Reshaping a minibinder against a site-specific integrase

An arginine stood out at this site, its long, charged side chain set among the isoleucine, leucine and phenylalanine residues of a largely hydrophobic stretch of helix. It belonged to the target, a site-specific integrase from Alphaproteobacteria, possibly represented here by a single domain.

Target sequence: MTEEKTTPLRERMIEDMRIRGIGDKAQKGHIRAIKDFAAFLGRSPDTATPEELRAYQLHMTNAGVTPSSFNARIIALRFFFGS

Starting minibinder, 91 residues: SLSEEEVKEMIEEIRDDLKDSRIFLEMLKRNPNYKNKEIGITLAELPKENLLATRDEVKKADVDEDIKERYRSIVEQILEINREMIEILQQ

The two are predicted to dock like this:
């Protein structure tokens, strides 16, 4: 399986966010959100399905993630999947 | 019930969400070629229930009405952005 995601995902996300003008503080929050999602999946986030996103929403709710933190994590995923 | 301090913190956090949502919408308008449109639509739909729930929770708080209106207005702006993202992705 040859995926570009074998390169450091973190470095690519940082560069994409700099190109789009996202500040350093938001960048750190976005990177942490993607890392947490990848931990939930147990594999590369690039392979996620819509059903896994819905499962992740339920997982966050059951784990007590605040609604504000939930929304911020979803926004980070939008940027990740839009790159 | 939420305190005034808690609502003000929520306003600051949701203001950041609005800023990032606007940035993403502008990016999408310039290049609507999202790799997986079904993923994109899902990500635009997911926040709605939490946004509405927090708006209702703030509405019930014993705080100044103008503070409640600030929160409600930002929620409505994010919901509109999310609707617009879905429209773009469904084309």
């Amino acid at each position: 399986m040859t995926e570009e995601k074998t390169t450091p995902l973190r470095e690519r996300m940082i560069e994409d966010m700099r190109i789009r003008g996202i500040g350093d503080k938001a960048q750190k929050g976005h990177i942490r959100a993607i890392k947490d999602f990848a931990a939930f999946l147990g594999r590369s986030p690039d392979t996620a399905t819509p059903e896994e996103l819905r499962a992740y929403q339920l997982h966050m709710t059951n784990a007590g993630v605040t609604p504000s933190s939930f929304n911020a994590r979803i926004i980070a995923l939008r940027f990740f999947f839009g790159s | 019930s939420l305190s005034e301090e808690e609502v003000k913190e929520m306003i600051e956090e949701i203001r950041d969400d609005l800023k990032d949502s606007r940035i993403f919408l502008e990016m999408l308008k310039r290049n609507p070629n999202y790799k997986n449109k079904e993923i994109g639509i899902t990500l635009a739909e997911l926040p709605k229930e939490n946004l509405l729930a927090t708006r209702d929770e703030v509405k019930k708080a014993d705080v100044d009405e103008d503070i409640k209106e600030r929160y409600r207005s930002i929620v409505e702006q994010i919901l509109e952005i999310n609707r617009e993202m879905i429209e773009i992705l469904q084309q």

All structures and binding effects below were computed, and none was tested by experiment.

Residues belong to the binder unless marked as the target's. In the starting model, that arginine, target Arg78, lay against Phe24, Leu43 and Met85 and formed a hydrogen bond with Asn82. Each variant was built from and compared with the best design so far, called the incumbent.

1. The first variant had isoleucine in place of Met27, aspartate in place of both Glu38 and Ala44, and methionine in place of Leu51. The old residues touched target Arg20, Pro50, Arg78 (faintly) and Asn71, respectively. This variant was predicted to be a far weaker binder than the starting design. Its placement on the target was unreliable, so no single substitution could be blamed.

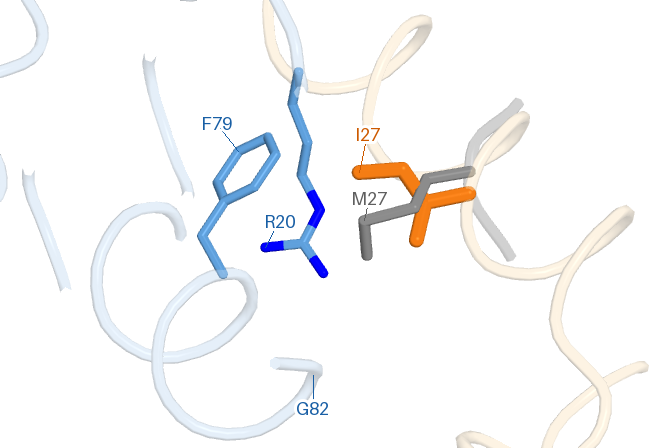
Isoleucine in place of Met27, laid onto the earlier pose near target Arg20, Phe79 and Gly82, with the old side chain gray, the new one orange and target residues blue. Throughout, dashed lines are the polar contacts of just the one model drawn; the description keeps to bonds found in a majority of the models.

2. Helix 2 was altered by glutamine in place of Glu38, which rested on target Pro50, and glutamate in place of Ala44, which grazed target Arg78. The binder's predicted grip loosened. Gln38 kept its contact and Glu44 formed a salt bridge with target Arg78, but Tyr34 and Leu43 lost their hydrogen bonds to that arginine. The new charge pair may have disturbed a more useful arrangement.

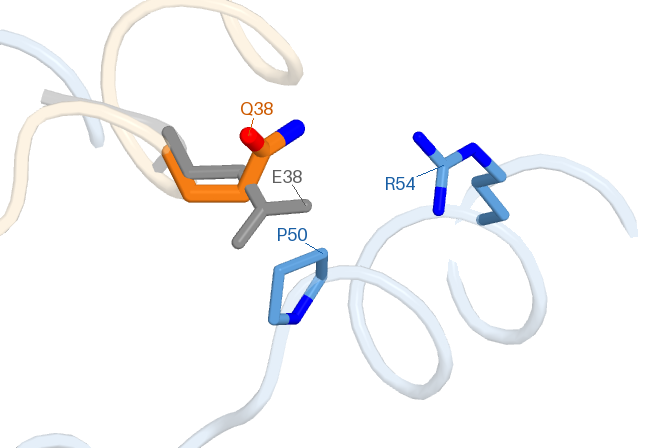
Glutamine in place of Glu38, beside target Pro50 and Arg54.

3. Next came histidine in place of Asp17, isoleucine in place of Lys35, and valine in place of both Ile39 and Asn50. Asp17 had touched target Ile75, while loop residue Lys35 had no lasting partner. Ile39 had met target Thr49, Pro50, Leu53 and Phe81, and Asn50 target Pro67 and Phe70. With these in the sequence, predicted affinity was higher, and the variant became the incumbent. His17 spanned target Ser68, Asn71 and Ile75, Ile35 and Val39 shared target Phe81, and Val50 kept the asparagine's partners. Better coverage of hydrophobic surface probably helped, though no substitution was isolated.

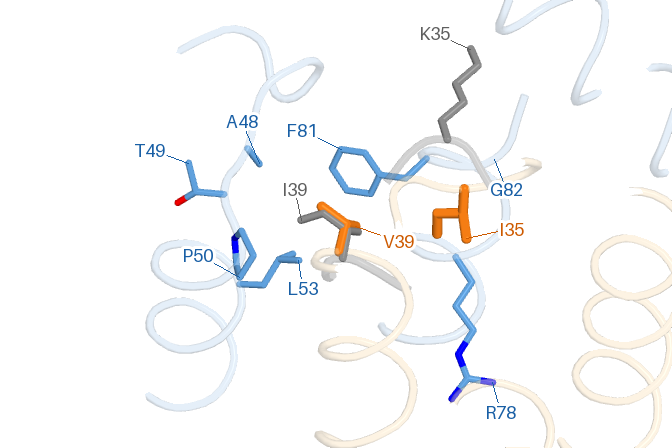
Valine in place of Ile39 and isoleucine in place of Lys35, near target Pro50, Leu53 and Phe81.

4. Aspartate went in place of both His17 and Val50, and alanine in place of both Ile23 and Val39. Ile23 had lain against target Arg20 and Phe79, and the others made the contacts just described. Computed binding afterward was much weaker. No dependable complex emerged, but trimming nonpolar side chains while putting a charge beside target Phe70 was plausibly costly.

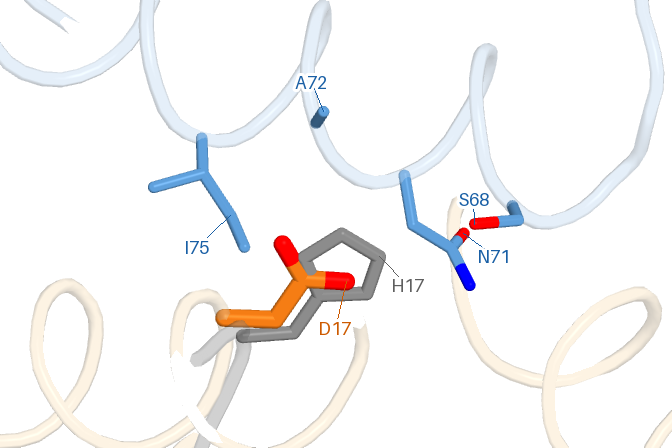
Aspartate in place of His17, near target Ser68, Asn71 and Ile75.

5. This variant carried glutamine in place of Tyr34, tryptophan in place of Thr42, phenylalanine in place of Leu51 and methionine in place of Thr54. Tyr34 had held target Gly82 and Ser83, and Thr42 target Pro50, Leu53 and Arg54. Leu51 had brushed target Asn71, and Thr54 had met target Pro67. The substitutions rendered the binder far less potent in predicted binding. Its position became uncertain, perhaps because helix 2 could not accommodate so much bulk.

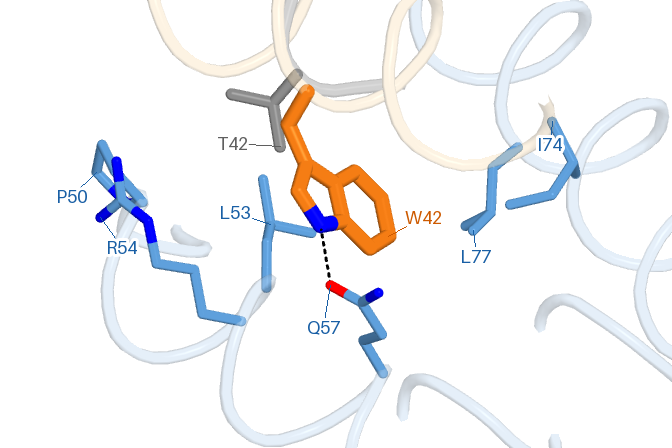
Tryptophan in place of Thr42, near target Pro50, Leu53 and Arg54.

6. Glutamate in place of Asp20 lengthened a helix 1 side chain that touched target Ile75. With the incumbent as the baseline, this lowered predicted affinity. Glu20 kept the same partner. His17 gained a hydrogen bond to target Asn71 but left target Ser68, and Met85 left target Arg78, suggesting an indirect cost.

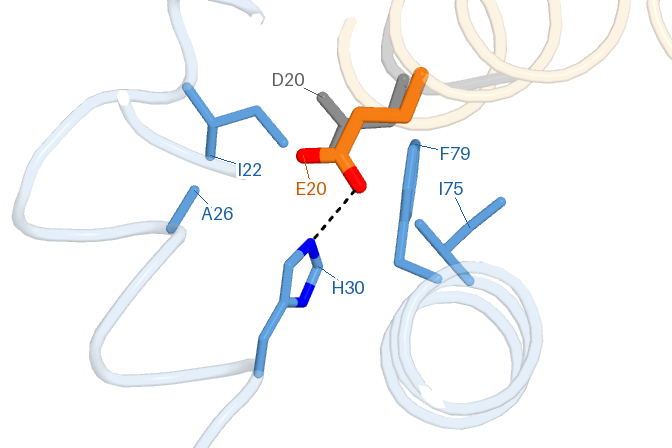
Glutamate in place of Asp20, near target His30, Ile75 and Phe79.

7. Tryptophan was tried in place of Met27, which lay against target Arg20 and Phe79 from helix 1. The variant was modelled as a much weaker binder than the incumbent. Trp27 retained only target Arg20, and Tyr34 lost its backbone pairing with target Ser83, although hydrogen bonds appeared elsewhere. The rigid ring probably fitted poorly where flexible methionine had adapted.

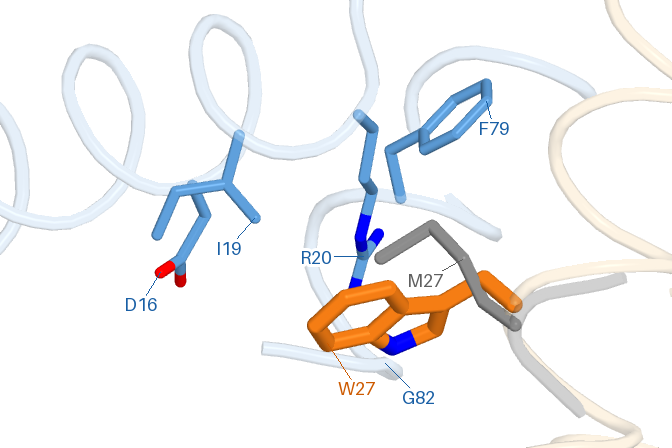
Tryptophan in place of Met27, near target Asp16, Arg20 and Phe79.

8. The binder was altered by phenylalanine in place of Lys19, which had no regular partner, and valine in place of Ile35, which touched target Phe81. Its modelled grip loosened greatly. Phe19 reached target Ile22 and Val35 stayed on target Phe81, but Leu43 and Pro47 both left target Ile74. A peripheral contact seemed to have come at the expense of central packing.

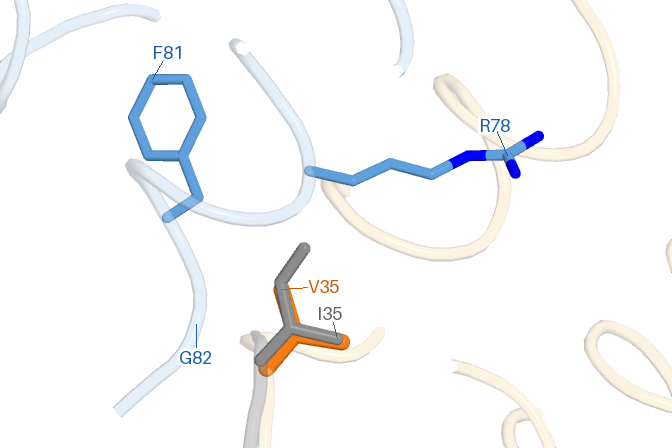
Valine in place of Ile35, near target Arg78, Phe81 and Gly82.

9. Methionine went in place of Ile23, a neighbour of target Arg20 and Phe79, and glutamate in place of Ile35, a neighbour of target Phe81. Once both were present, expected affinity was far lower. Met23 only skimmed target Arg20, and Glu35 found no stable partner. New hydrogen bonds from the loop apparently could not repay the lost packing on the target's phenylalanines.

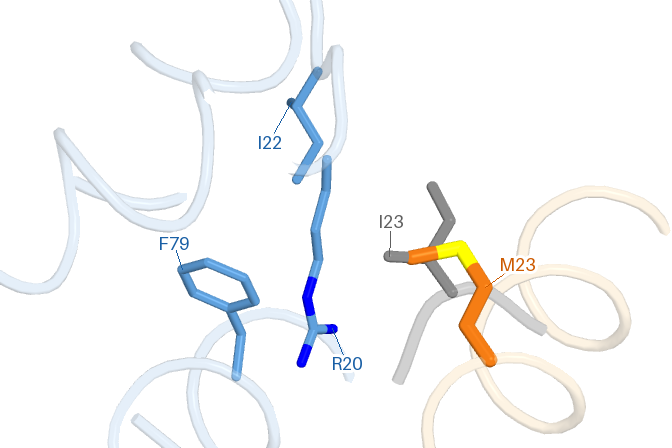
Methionine in place of Ile23, near target Arg20, Ile22 and Phe79.

10. Helix 1 received arginine in place of Met27, which touched target Arg20 and Phe79, and glutamine in place of Arg30, which made no persistent contact. Predicted binding afterward was much weaker. Neither new residue engaged the target, and Ile23 and Phe24 came off target Phe79. Repulsion between Arg27 and target Arg20 was one plausible cause.

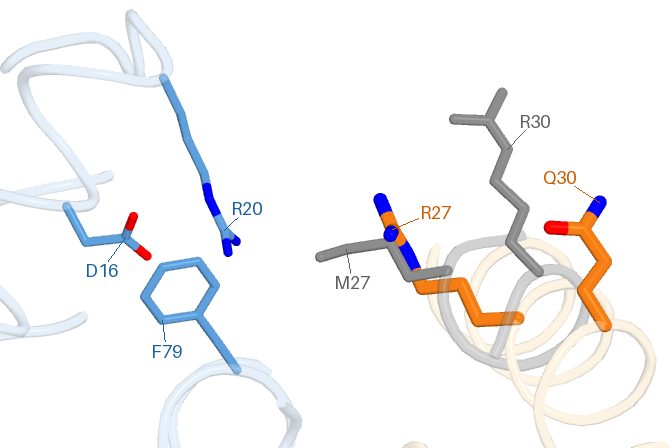
Arginine in place of Met27 and glutamine in place of Arg30, near target Asp16, Arg20 and Phe79.

11. Alanine in place of Leu46 shortened a helix 2 side chain that met target Leu53, Gln57 and Ile74. This rendered the binder more potent in predicted binding, and it was carried forward. Ala46 still touched target Gln57 and Ile74, while Val39 picked up target Leu53 and Tyr34 formed a hydrogen bond with target Arg20. The helix may have settled differently, but Met27 and Thr42 lost packing, so the contacts gave no clear explanation.

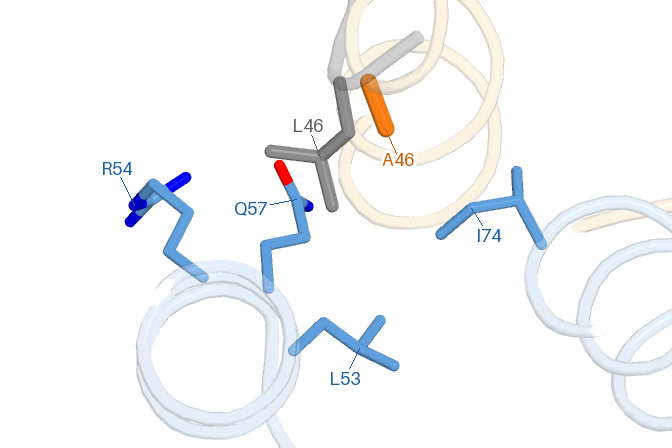
Alanine in place of Leu46, near target Leu53, Gln57 and Ile74.

12. Helix 2 took isoleucine in place of Ala44, lysine in place of Ala46, glutamine in place of Pro47 and leucine in place of Val50. Ala44 had grazed target Arg78, and the others together covered target Gln57, Pro67, Phe70 and Ile74. Relative to the incumbent, these sharply lowered computed affinity. Lys46 and Leu50 broadened their contacts, Ile44 stayed marginal, and Gln47 formed hydrogen bonds with target Asn71 and Arg78. Leu43 and Asn82 lost theirs to that arginine, again suggesting that its established partners were hard to replace.

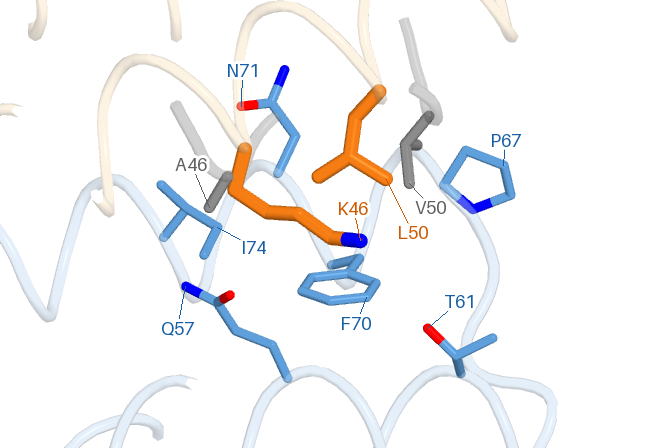
Lysine in place of Ala46 and leucine in place of Val50, near target Gln57, Pro67, Phe70 and Ile74.

13. Glutamate in place of Asp20 returned, now alongside Ala46, with the aspartate still touching target Ile75. The variant was about equal to the incumbent in predicted binding and was not kept. Glu20 held the same contact, and His17 again left target Ser68. This time Met85 stayed on target Arg78 and Met27 regained target Phe79, which may explain why the same substitution fared differently in a new background.

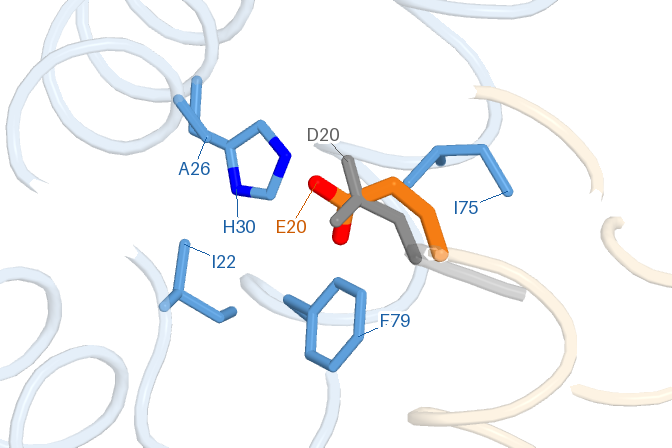
Glutamate in place of Asp20, near target Ile22, His30 and Ile75.

14. The binder was altered by tyrosine in place of Val39, which touched target Pro50, Leu53 and Phe81, and asparagine in place of Ala46, which touched target Gln57 and Ile74. Its predicted grip became far looser. Tyr39 added target Ala48 and Thr49, yet Asn46 lost target Ile74 and Met85 lost target Arg78. The large ring may have shifted the helix, or the polar amide may have suited its hydrophobic surroundings poorly.

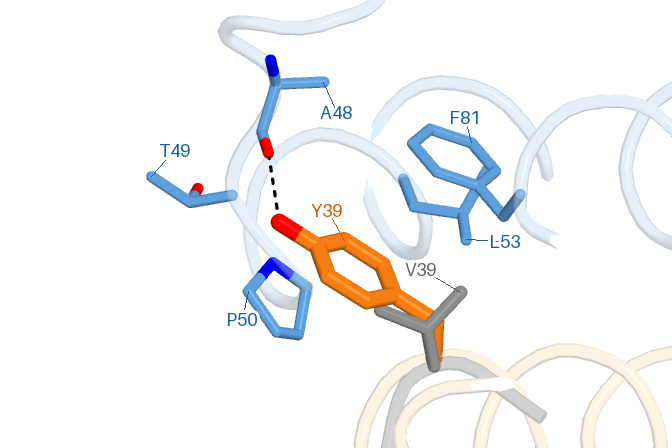
Tyrosine in place of Val39, near target Ala48, Pro50, Leu53 and Phe81.

15. Alanine went in place of Met27, which lay on target Arg20, and glutamate in place of Arg30, which had no steady partner. With both in the sequence, modelled affinity was higher, making this the incumbent. Ala27 still touched target Arg20, and Glu30 formed a salt bridge with it. Asp20 traded target Ile75 for a hydrogen bond to target His30, and Tyr34 moved its hydrogen bond from target Arg20 to target Asp16. Complementary charge likely contributed, although neither substitution was tested alone.

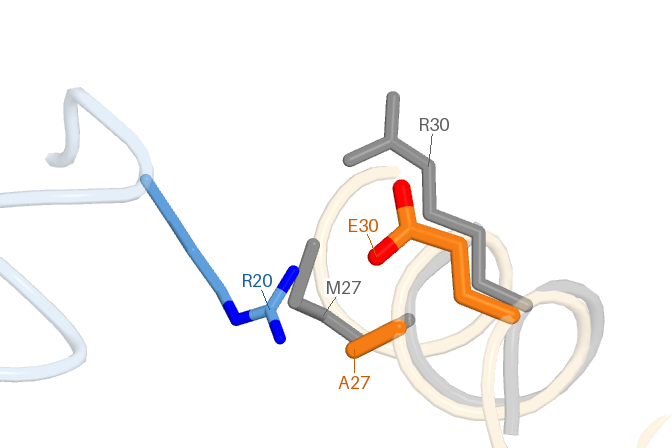
Alanine in place of Met27 and glutamate in place of Arg30, beside target Arg20.

16. Aspartate in place of Glu30 shortened the partner of target Arg20, while isoleucine in place of Ala46 enlarged the residue on target Gln57 and Ile74. Predicted binding afterward was about the same, so the incumbent stayed. Asp30 lost the salt bridge, whereas Ile46 added target Leu53, Arg54 and Phe70. A loss and a gain may have cancelled, or both may have mattered little.

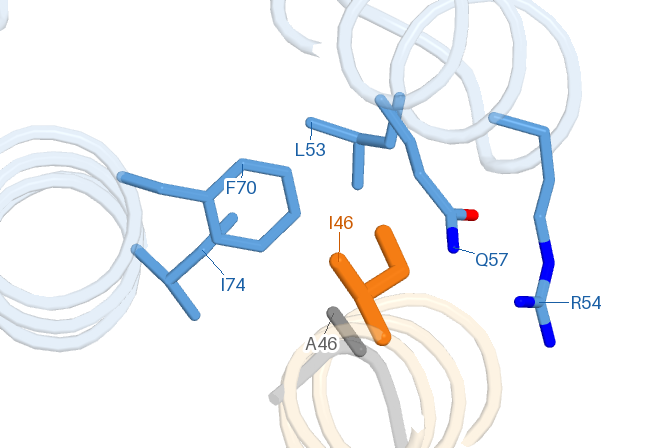
Isoleucine in place of Ala46, near target Leu53, Gln57, Phe70 and Ile74.

The best design was variant 15, which differed from the start by His17, Ala27, Glu30, Ile35, Val39, Ala46 and Val50. It was predicted to bind far better than the starting design, through a confidently modelled interface.

Final sequence: SLSEEEVKEMIEEIRDHLKDSRIFLEALKENPNYINKEVGITLAEAPKEVLLATRDEVKKADVDEDIKERYRSIVEQILEINREMIEILQQ

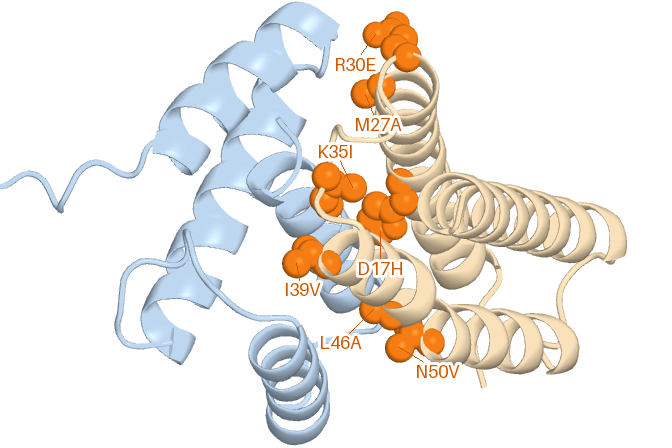
The whole final complex, with the target pale blue, the binder pale orange and side chains that differ from the start as orange spheres.

The predictions favored a binder that preserved the setting of target Arg78: nonpolar packing from Phe24, Leu43 and Met85, with hydrogen bonds from Asn82 and the Leu43 backbone. Around it, they favored modest hydrophobic side chains, with Ile23 on target Phe79, Ile35 and Val39 on target Phe81, Pro47 on target Ile74, and Val50 on target Pro67 and Phe70. At position 46, alanine outperformed leucine in the only gain traced to a single substitution, though isoleucine was tolerated alongside Asp30.

At the edges, the favored design placed histidine at 17 against target Ser68 and Ile75, tyrosine at 34 against target Asp16 and Ser83, and a small residue at 27 with glutamate at 30 facing target Arg20. The predictions disfavored tryptophan at 27. Within combined substitutions, they also disfavored arginine at 27, acidic residues at 35, 44 or 50, large aromatics along helix 2, and lysine or asparagine at 46. Added contacts did not improve predicted binding when they came with the loss of established ones around target Ile74 and Arg78.